Minibinder design against a Penicillium brevicompactum AIG2-like protein

The binder covered a surface made of short helical stretches and loops, with a few strand residues at one side, where nonpolar side chains lay among polar and charged ones. The target was the gamma-glutamylcyclotransferase AIG2-like domain-containing protein of Penicillium brevicompactum, and the binder was an 81-residue minibinder that faced it with its second and fourth helices.

Target sequence: MAFSPNSPRDFKQALANTLTDQEVDTFLRQPDSSPSFAYGALMLPTILKYHTDIDQKVRIQKSMTKATLHGYQLCQYADQGMPVIVQSDNRDHKVEGILVFGLNREQRNAIHELESGLQKLASVQVQICQRRLKDNKHSMRMIDAGAFEWNPAGDSTTGNHFGLKLIRGSMWDVEPFLQSPLCRHMVQSQDRRSREAALEDQERYL

Starting binder: MRRRRMSREEKRRSLEEFVRALEEGDRDEAAEVFLAVDDRGLLEDFLEAVEEQIAEADEPISAELEYFARFLKKMLRRARR

Backbone model:
């Protein structure tokens, strides 16, 4: 759906970012690197940095780009909470999110510790729009990625989707989360760390 | 490190507030309670309470309870003090 006027600037930059085919190739060649498909709070660059311990000054939105996962539906428990994705037999169903490049193993492990449990890590293919450097034209590209999906083995035997409701639209609405105490805390924590690091550098040279 | 240390009674009340918020499904209130705490022992008590509700759930546990447990574990890991 349309972006909230209050959406963070770095999130807007991640959604608008279009990588060249050479940049995508460069990320994919990195050893021990696998792109991650985010469809919830981790779509927000500041939140991703909080959970992966990346310094706020790092512009990770430049390594993020909008992506589409076909054959999945976006769901959540009741009408609130963090979203999950569930496989669908209908290929016209889709989840829109963010593909994240450039995370190292430690950072990916931090996401795994955050997301595993009722969700399991799956190998998926997501579609991105890249810009071909050769002729400056846009092309769609399928990228292998990791994504956390709903784990039916962690659910009751008779209610694989018990309590899960479809989220309207194909992209999770970040606005309620942006207003939450958790989001406020994580943003403030990243701002404090950035200010403290700058003060330490200044004291070293002054 | 200017925080006033919580009394034993204040910790008990805070834990009761947290548990009540979890049981009522008041996600934002539960977060407000644990985010206001700097005491490592109380944060460990919050984590235990979340884990107990996950273990005792008659319904499929929500992704939120699991997220709270992981978030609390991360806060405890970062504290290290």
């Amino acid at each position: 759906m349309a972006f909230s006027p209050n959406s963070p600037r770095d999130f807007k930059q991640a959604l608008a970012n279009t990588l060249t085919d050479q940049e995508v190739d460069t990320f994919l060649r990195q050893p021990d690197s696998s792109p991650s498909f985010a469809y919830g709070a981790l779509m927000l660059p500041t939140i991703l940095k909080y959970h992966t311990d990346i310094d706020q000054k790092v512009r990770i939105q430049k390594s993020m780009t909008k992506a589409t996962l076909h054959g999945y539906q976006l769901c959540q428990y009741a009408d609130q909470g963090m979203p999950v994705i569930v496989q669908s037999d209908n290929r016209d169903h889709k989840v829109e999110g963010i593909l994240v490049f450039g995370l190292n193993r430690e950072q990916r492990n931090a996401i795994h510790e955050l997301e595993s449990g009722l969700q399991k890590l799956a190998s998926v293919q997501v579609q991105i729009c890249q810009r071909r450097l050769k002729d400056n034209k846009h092309s769609m590209r399928m990228i292998d990625a990791g994504a956390f999906e709903w784990n039916p083995a962690g659910d009751s035997t008779t209610g694989n989707h018990f309590g899960l409701k479809l989220i309207r639209g194909s992209m999770w609405d970040v606005e309620p989360f942006l207003q939450s105490p958790l989001c406020r805390h994580m943003v403030q924590s990243q701002d404090r760390r950035s200010r403290e690091a700058a003060l330490e550098d200044q004291e070293r040279y002054l | 490190m200017r925080r006033r240390r919580m009394s034993r009674e204040e910790k008990r009340r805070s834990l009761e507030e947290f548990v009540r918020a979890l049981e009522e499904g008041d996600r934002d209130e539960a977060a407000e309670v644990f985010l206001a705490v700097d005491d490592r022992g109380l944060l460990e008590d919050f984590l235990e309470a979340v884990e107990e509700q996950i273990a005792e759930a008659d319904e499929p546990i929500s992704a939120e309870l699991e997220y709270f447990a992981r978030f609390l574990k991360k806060m405890l890991r970062r504290a290290r003090r």

All structures and outcomes here were computed, and none was tested in the laboratory. Each variant was made from the working design, the best up to that point, and compared with it. Residues belong to the binder unless identified as the target's.

1. F34M, F68M, R77L and R78Y together were predicted to be harmful. The model could not place the variant with confidence, so its new contacts were unknown. F34 had rested on target L182, F68 had grazed it, and R77 had no stable contact. R78 had hydrogen-bonded to the backbone of target Y50 and formed a salt bridge with target D53, which an uncharged tyrosine cannot do.

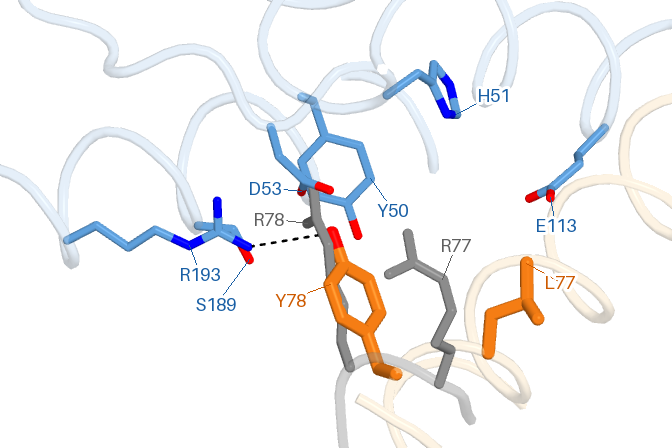
R78Y and R77L near target Y50, D53 and R193, with old side chains in gray, new ones in orange and target residues in blue. In every panel, a dashed line is a polar contact in that particular model; the discussion ignores those that don't recur across predictions.

2. The variant with R27Q, E32L, A63L and R78Q came out far behind in the prediction, with no reliable pose. R27 and A63 had only brushed the target, but E32 and R78 had formed salt bridges with target R184 and D53. Removing both charges may have been the main cost.

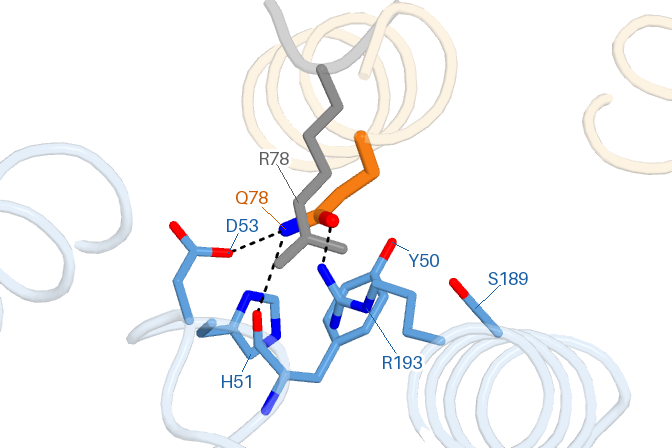
R78Q with target Y50, H51, D53, S189 and R193.

3. A63M with F71V was computed to be favorable and became the working design. Both lay in helix 4. Methionine reached target V84, L118 and Q119, filling space that alanine had left. Of the phenylalanine's contacts with target Y50, H51, L182, H185 and M186, valine kept only L182, while nearby Y67 gained packing against target H51 and M186. The smaller side chain may have let the helix settle differently.

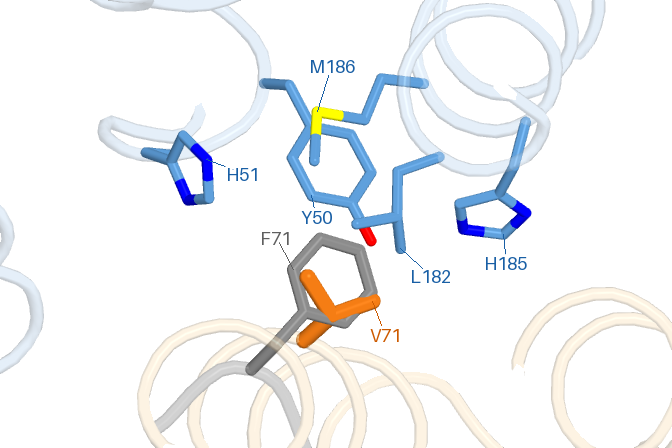
F71V with target Y50, H51, L182, H185 and M186.

4. R27L, P60Q, E64S and K74F made the binder much less likely to bind, by the model. K74 had hydrogen-bonded to the backbone of target Y50 and H51 and paired with target D53, whereas phenylalanine only lay against Y50. Position 60 left target Y77, position 64 lost a backbone hydrogen bond to target Q80, and L27 made no lasting contact. The pose also shifted, so the cost could not be traced to one mutation.

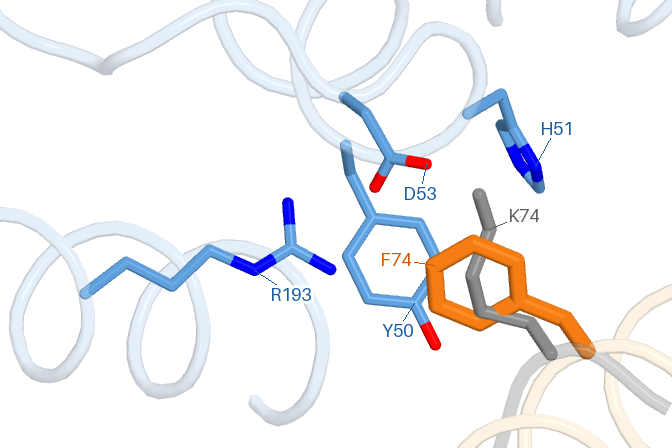
K74F with target Y50, H51, D53 and R193.

5. E59P and Y67L were predicted to be beneficial as a pair, and both were kept. At the start of helix 4, a place that suits proline, P59 traded a backbone hydrogen bond to target S156 for packing on target Y77, L118 and W150. L67 retained target L182 and M186 but lost the tyrosine's other contacts, including a hydrogen bond to target H51. The proline's nonpolar contacts may have outweighed that loss.

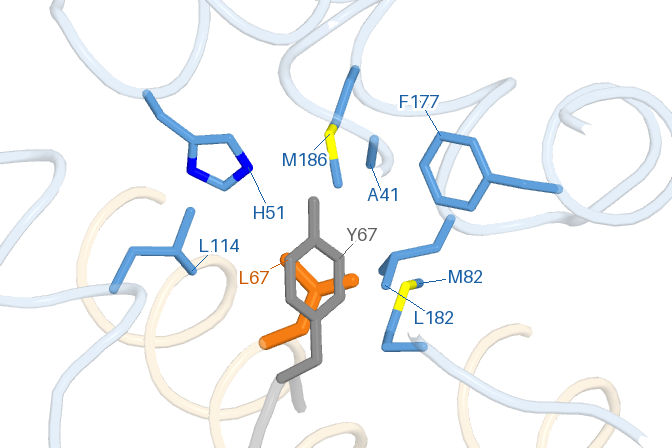
Y67L with target H51, M82, L114, L182 and M186.

6. With G25N, P60G and E66R, the binder came out ahead in the prediction, and all three were carried forward. The contacts did little to explain this. N25, in a loop, and R66 gained only glancing contact with target Q80 and S116, and glycine touched target Y77 less than proline had.

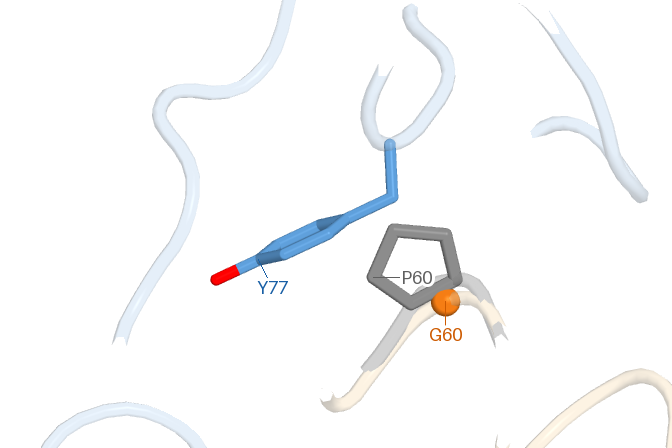
P60G beside target Y77.

7. A31G with E48R was computed to be unfavorable. Glycine lost the alanine's light contact with target P181, and position 48, in helix 3, had no steady contact before or after. Elsewhere, L67 came away from target M186. Glycine tends to destabilize helices, so helix 2 may have suffered.

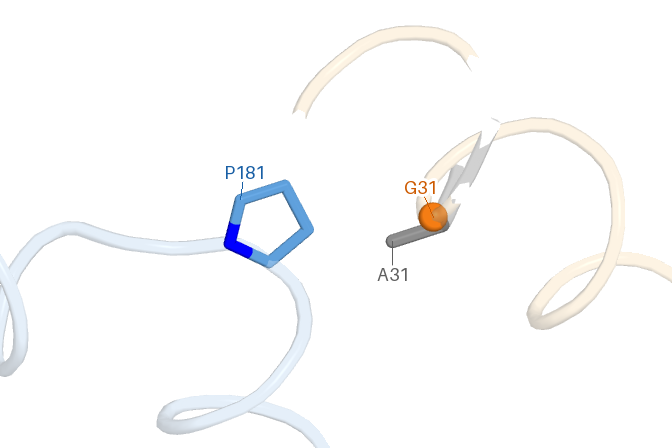
A31G beside target P181.

8. The pair L67F and K74Y was predicted to be strongly deleterious. Phenylalanine moved off target L182 and M186 and onto target A41, H51, M82 and L114. Tyrosine still packed on target Y50 but lacked the lysine's backbone hydrogen bond there and its salt bridge to target D53. As in variant 4, an aromatic ring at 74 accompanied a large setback, suggesting a poor fit, though F67 could have shared the blame.

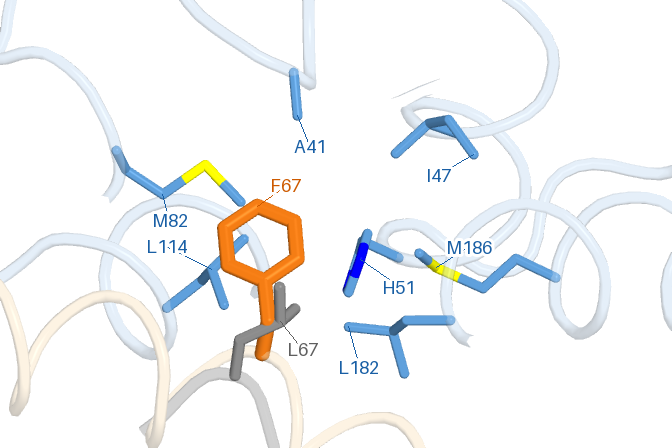
L67F with target A41, H51, M82, L114, L182 and M186.

9. N25G, D28H, L35A and R66Y left the binder less likely to bind, by the model. Shortening L35 in helix 2 gave up target P181 and L182 and kept only target H185. H28 stayed on target P181, G25 lost a faint contact, and Y66 gained packing on target L118. R70 and K74 also lost hydrogen bonds to the target backbone, so the cost may have been spread across the interface.

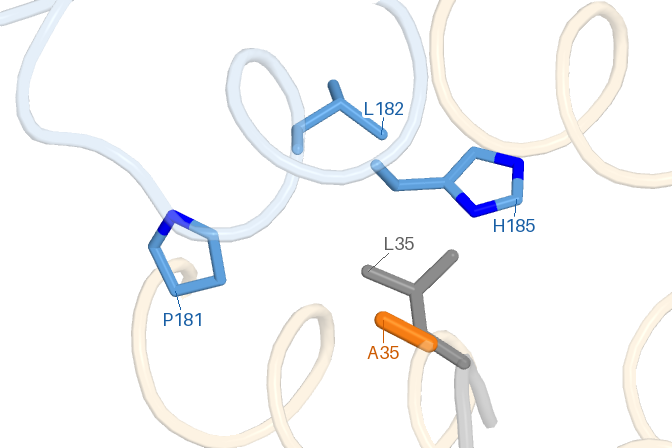
L35A with target P181, L182 and H185.

10. The combination of L35V, L67W, R70D and K74M was predicted to be helpful and became the working design. Tryptophan reached into a largely nonpolar pocket formed by target A41, L42, I47, H51, M82, L114 and M186, where leucine had packed only on target L182 and M186. D70 gave up the arginine's salt bridge to target E113 but hydrogen-bonded to target H51. M74 kept the packing on target Y50 without the lysine's polar bonds, and V35 touched only target H185. Filling the pocket was the likeliest source of the gain, although it was not tested alone. The result also suggested that neither a charge at 74 nor a leucine at 35 was essential.

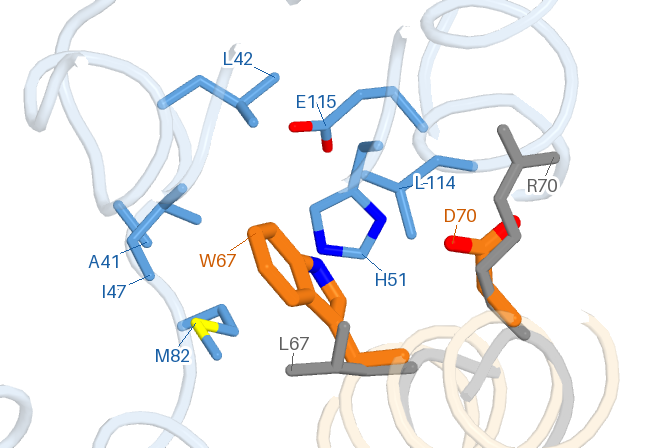
L67W and R70D with target A41, L42, I47, H51, M82 and L114.

11. D28E, F34Q and D58R were computed to be highly unfavorable, and no dependable pose emerged. D28 had sat against target P181 and F34 against target L182, while D58, in a loop, had no steady partner. Glutamine is a polar substitute for a ring that covered a leucine, and may also have weakened the binder's own packing.

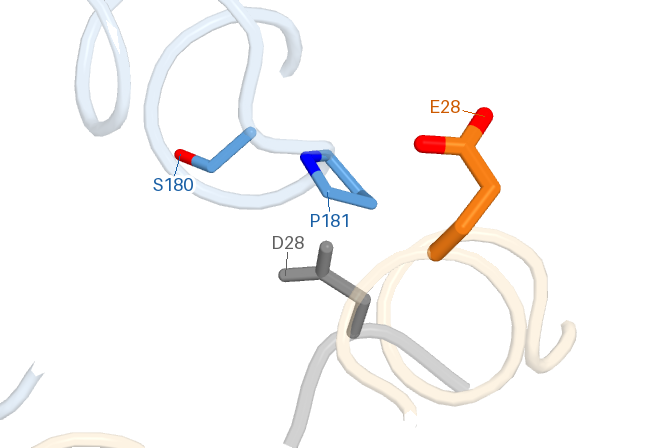
D28E with target S180 and P181, the variant overlaid on the earlier design's pose.

12. A variant carrying V35I, M63L, E64N and R66Y was far less likely to bind, by the model, which could not settle on a placement. V35 had packed on target H185 and M63 on target M82 and V84, while E64 and R66 had only skimmed the surface. Branched leucine may have lacked methionine's reach and flexibility.

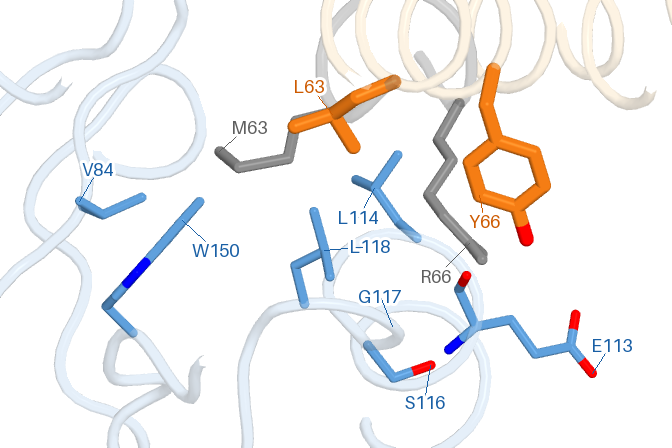
M63L and R66Y with target V84, L114, S116 and L118, the variant overlaid on the earlier design's pose.

13. R27V, D58N, M63P and R78K were together predicted to be very harmful. Proline, which disrupts a helix when placed beyond its first turn, left target M82 and V84 for target Y77. R78 had packed on target Y50 and R193, paired with target D53 and hydrogen-bonded to target S189 and Q190. Lysine kept only the proximity to the like charge of R193, suggesting that the site needed arginine's broad guanidinium group as well as its charge. V27 and N58 made no stable contacts.

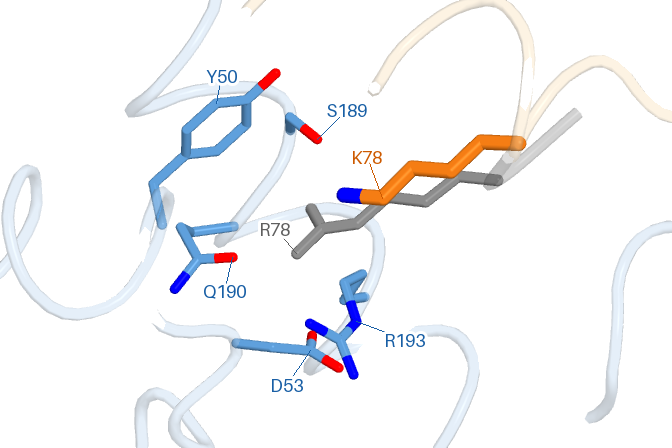
R78K with target Y50, D53, S189, Q190 and R193.

14. R27K, W67M and F68V came out behind in the prediction. Methionine touched target M82, F177 and L182 but vacated most of the tryptophan's pocket, and valine only grazed target L182, on which F68 had packed. Position 27 brushed target Q80 as before. Reduced nonpolar burial was the probable cause.

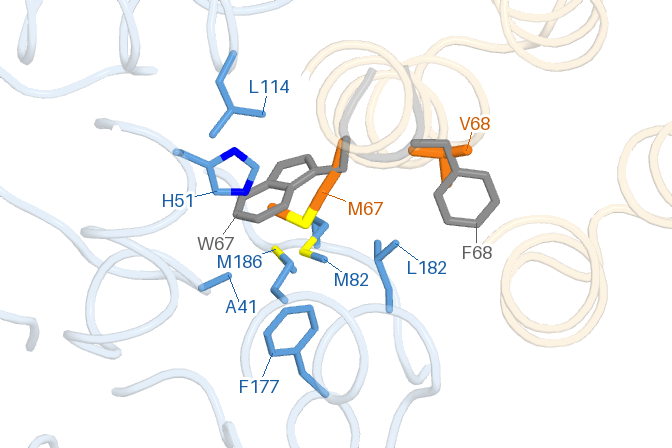
W67M and F68V with target A41, H51, M82, L114, F177 and L182.

15. W67L with R78E was predicted to be severely deleterious, and the pose became uncertain. The pair removed both the pocket-filling ring and the arginine's polar network. Leucine at 67 had been tolerated in earlier working designs, so an acid introduced near target D53 may have accounted for much of the loss.

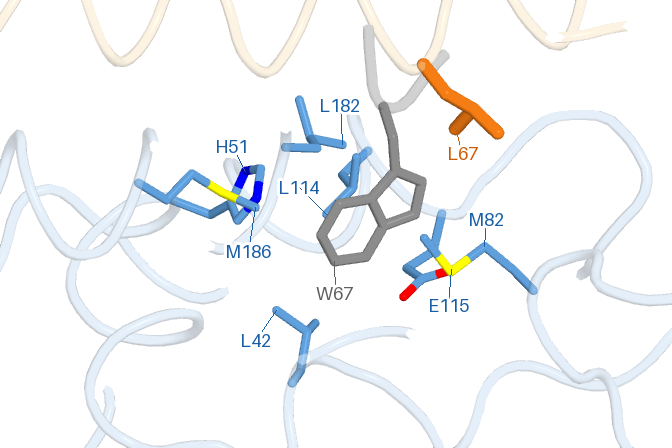
W67L with target L42, H51, M82, L114, L182 and M186, the variant overlaid on the earlier design's pose.

16. For R27S, D28L and M63Y, the computed effect was strongly unfavorable, again without a trustworthy pose. R27 had lightly touched target Q80, and D28 had packed on target P181. A rigid tyrosine may not have fitted where M63 lay against target M82 and V84.

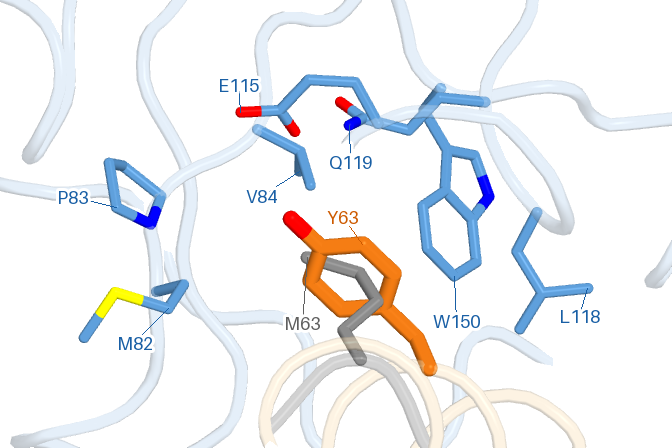
M63Y with target M82, P83, V84, L118 and Q119.

17. V35L, P59S, I61K and R66E put the binder well behind in the prediction. L35 added contact with target P181, S59 touched target Y77 as well as L118, K61 lost a faint contact with Y77, and E66 remained peripheral. F34 came off target L182, but these modest changes did not explain so large a drop.

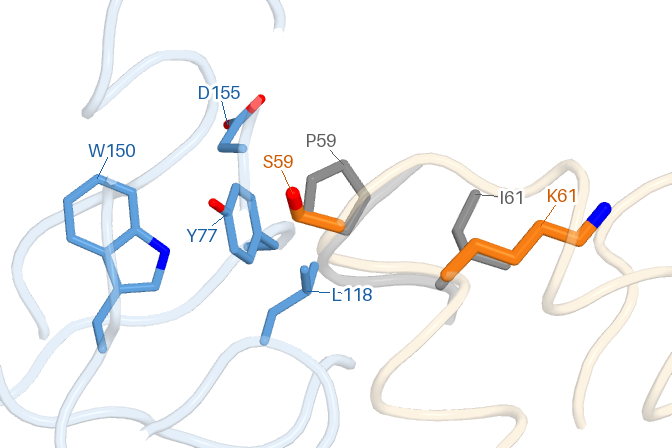
P59S and I61K with target Y77, L118, W150 and D155.

18. A31G with A55K was predicted to be very harmful, leaving no well-defined pose. A31 had packed on target P181, while A55, in helix 3, had no steady contact. As in variant 7, glycine at 31 was paired with a mutation away from the interface, which pointed to the glycine as the likelier cause.

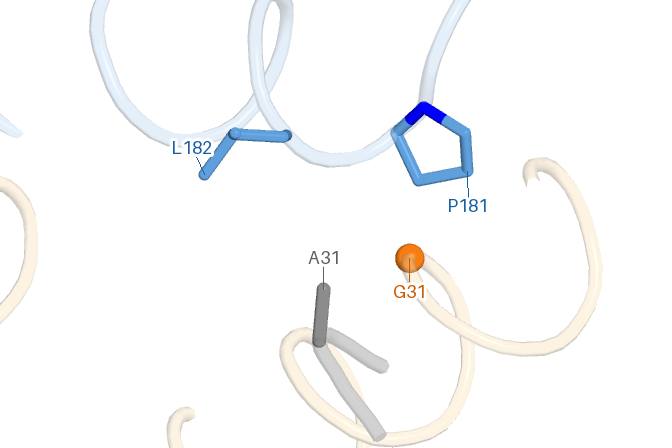
A31G with target P181 and L182.

The best design overall was variant 10, which came out far ahead of the start in the prediction and had a confidently modelled interface. It carried G25N, L35V, E59P, P60G, A63M, E66R, Y67W, R70D, F71V and K74M.

Final binder: MRRRRMSREEKRRSLEEFVRALEENDRDEAAEVFVAVDDRGLLEDFLEAVEEQIAEADPGISMELRWFADVLKMMLRRARR

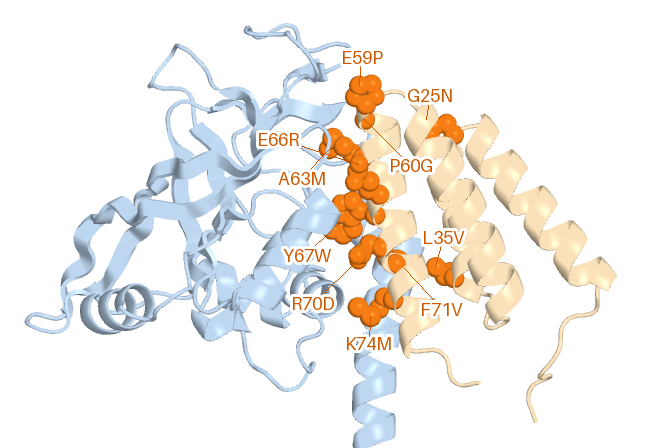
The whole final complex, with the target in pale blue, the binder in pale orange and side chains that differ from the start as orange spheres.

Because mutations always came in groups, the preferences at single positions remained inferences. The predictions favored a largely nonpolar face on helix 4, centered on a tryptophan at 67 in the pocket lined by target A41, L42, I47, H51, M82, L114 and M186. Around it they favored proline at 59 on target L118, flexible methionines at 63 and 74 on target M82/V84 and Y50, a small valine at 71, and an aspartate at 70 hydrogen-bonded to target H51. Arginine at 78 tied the end of the helix to target D53, S189 and Q190. Along target P181, L182 and H185, the favored design had D28, A31, F34 and V35 from helix 2 and F68 and M75 from helix 4, with E32 paired to target R184. The predictions argued against glycine at 31, aromatic rings at 74, shrinking W67, and each tested replacement of F34, M63, F68 or R78.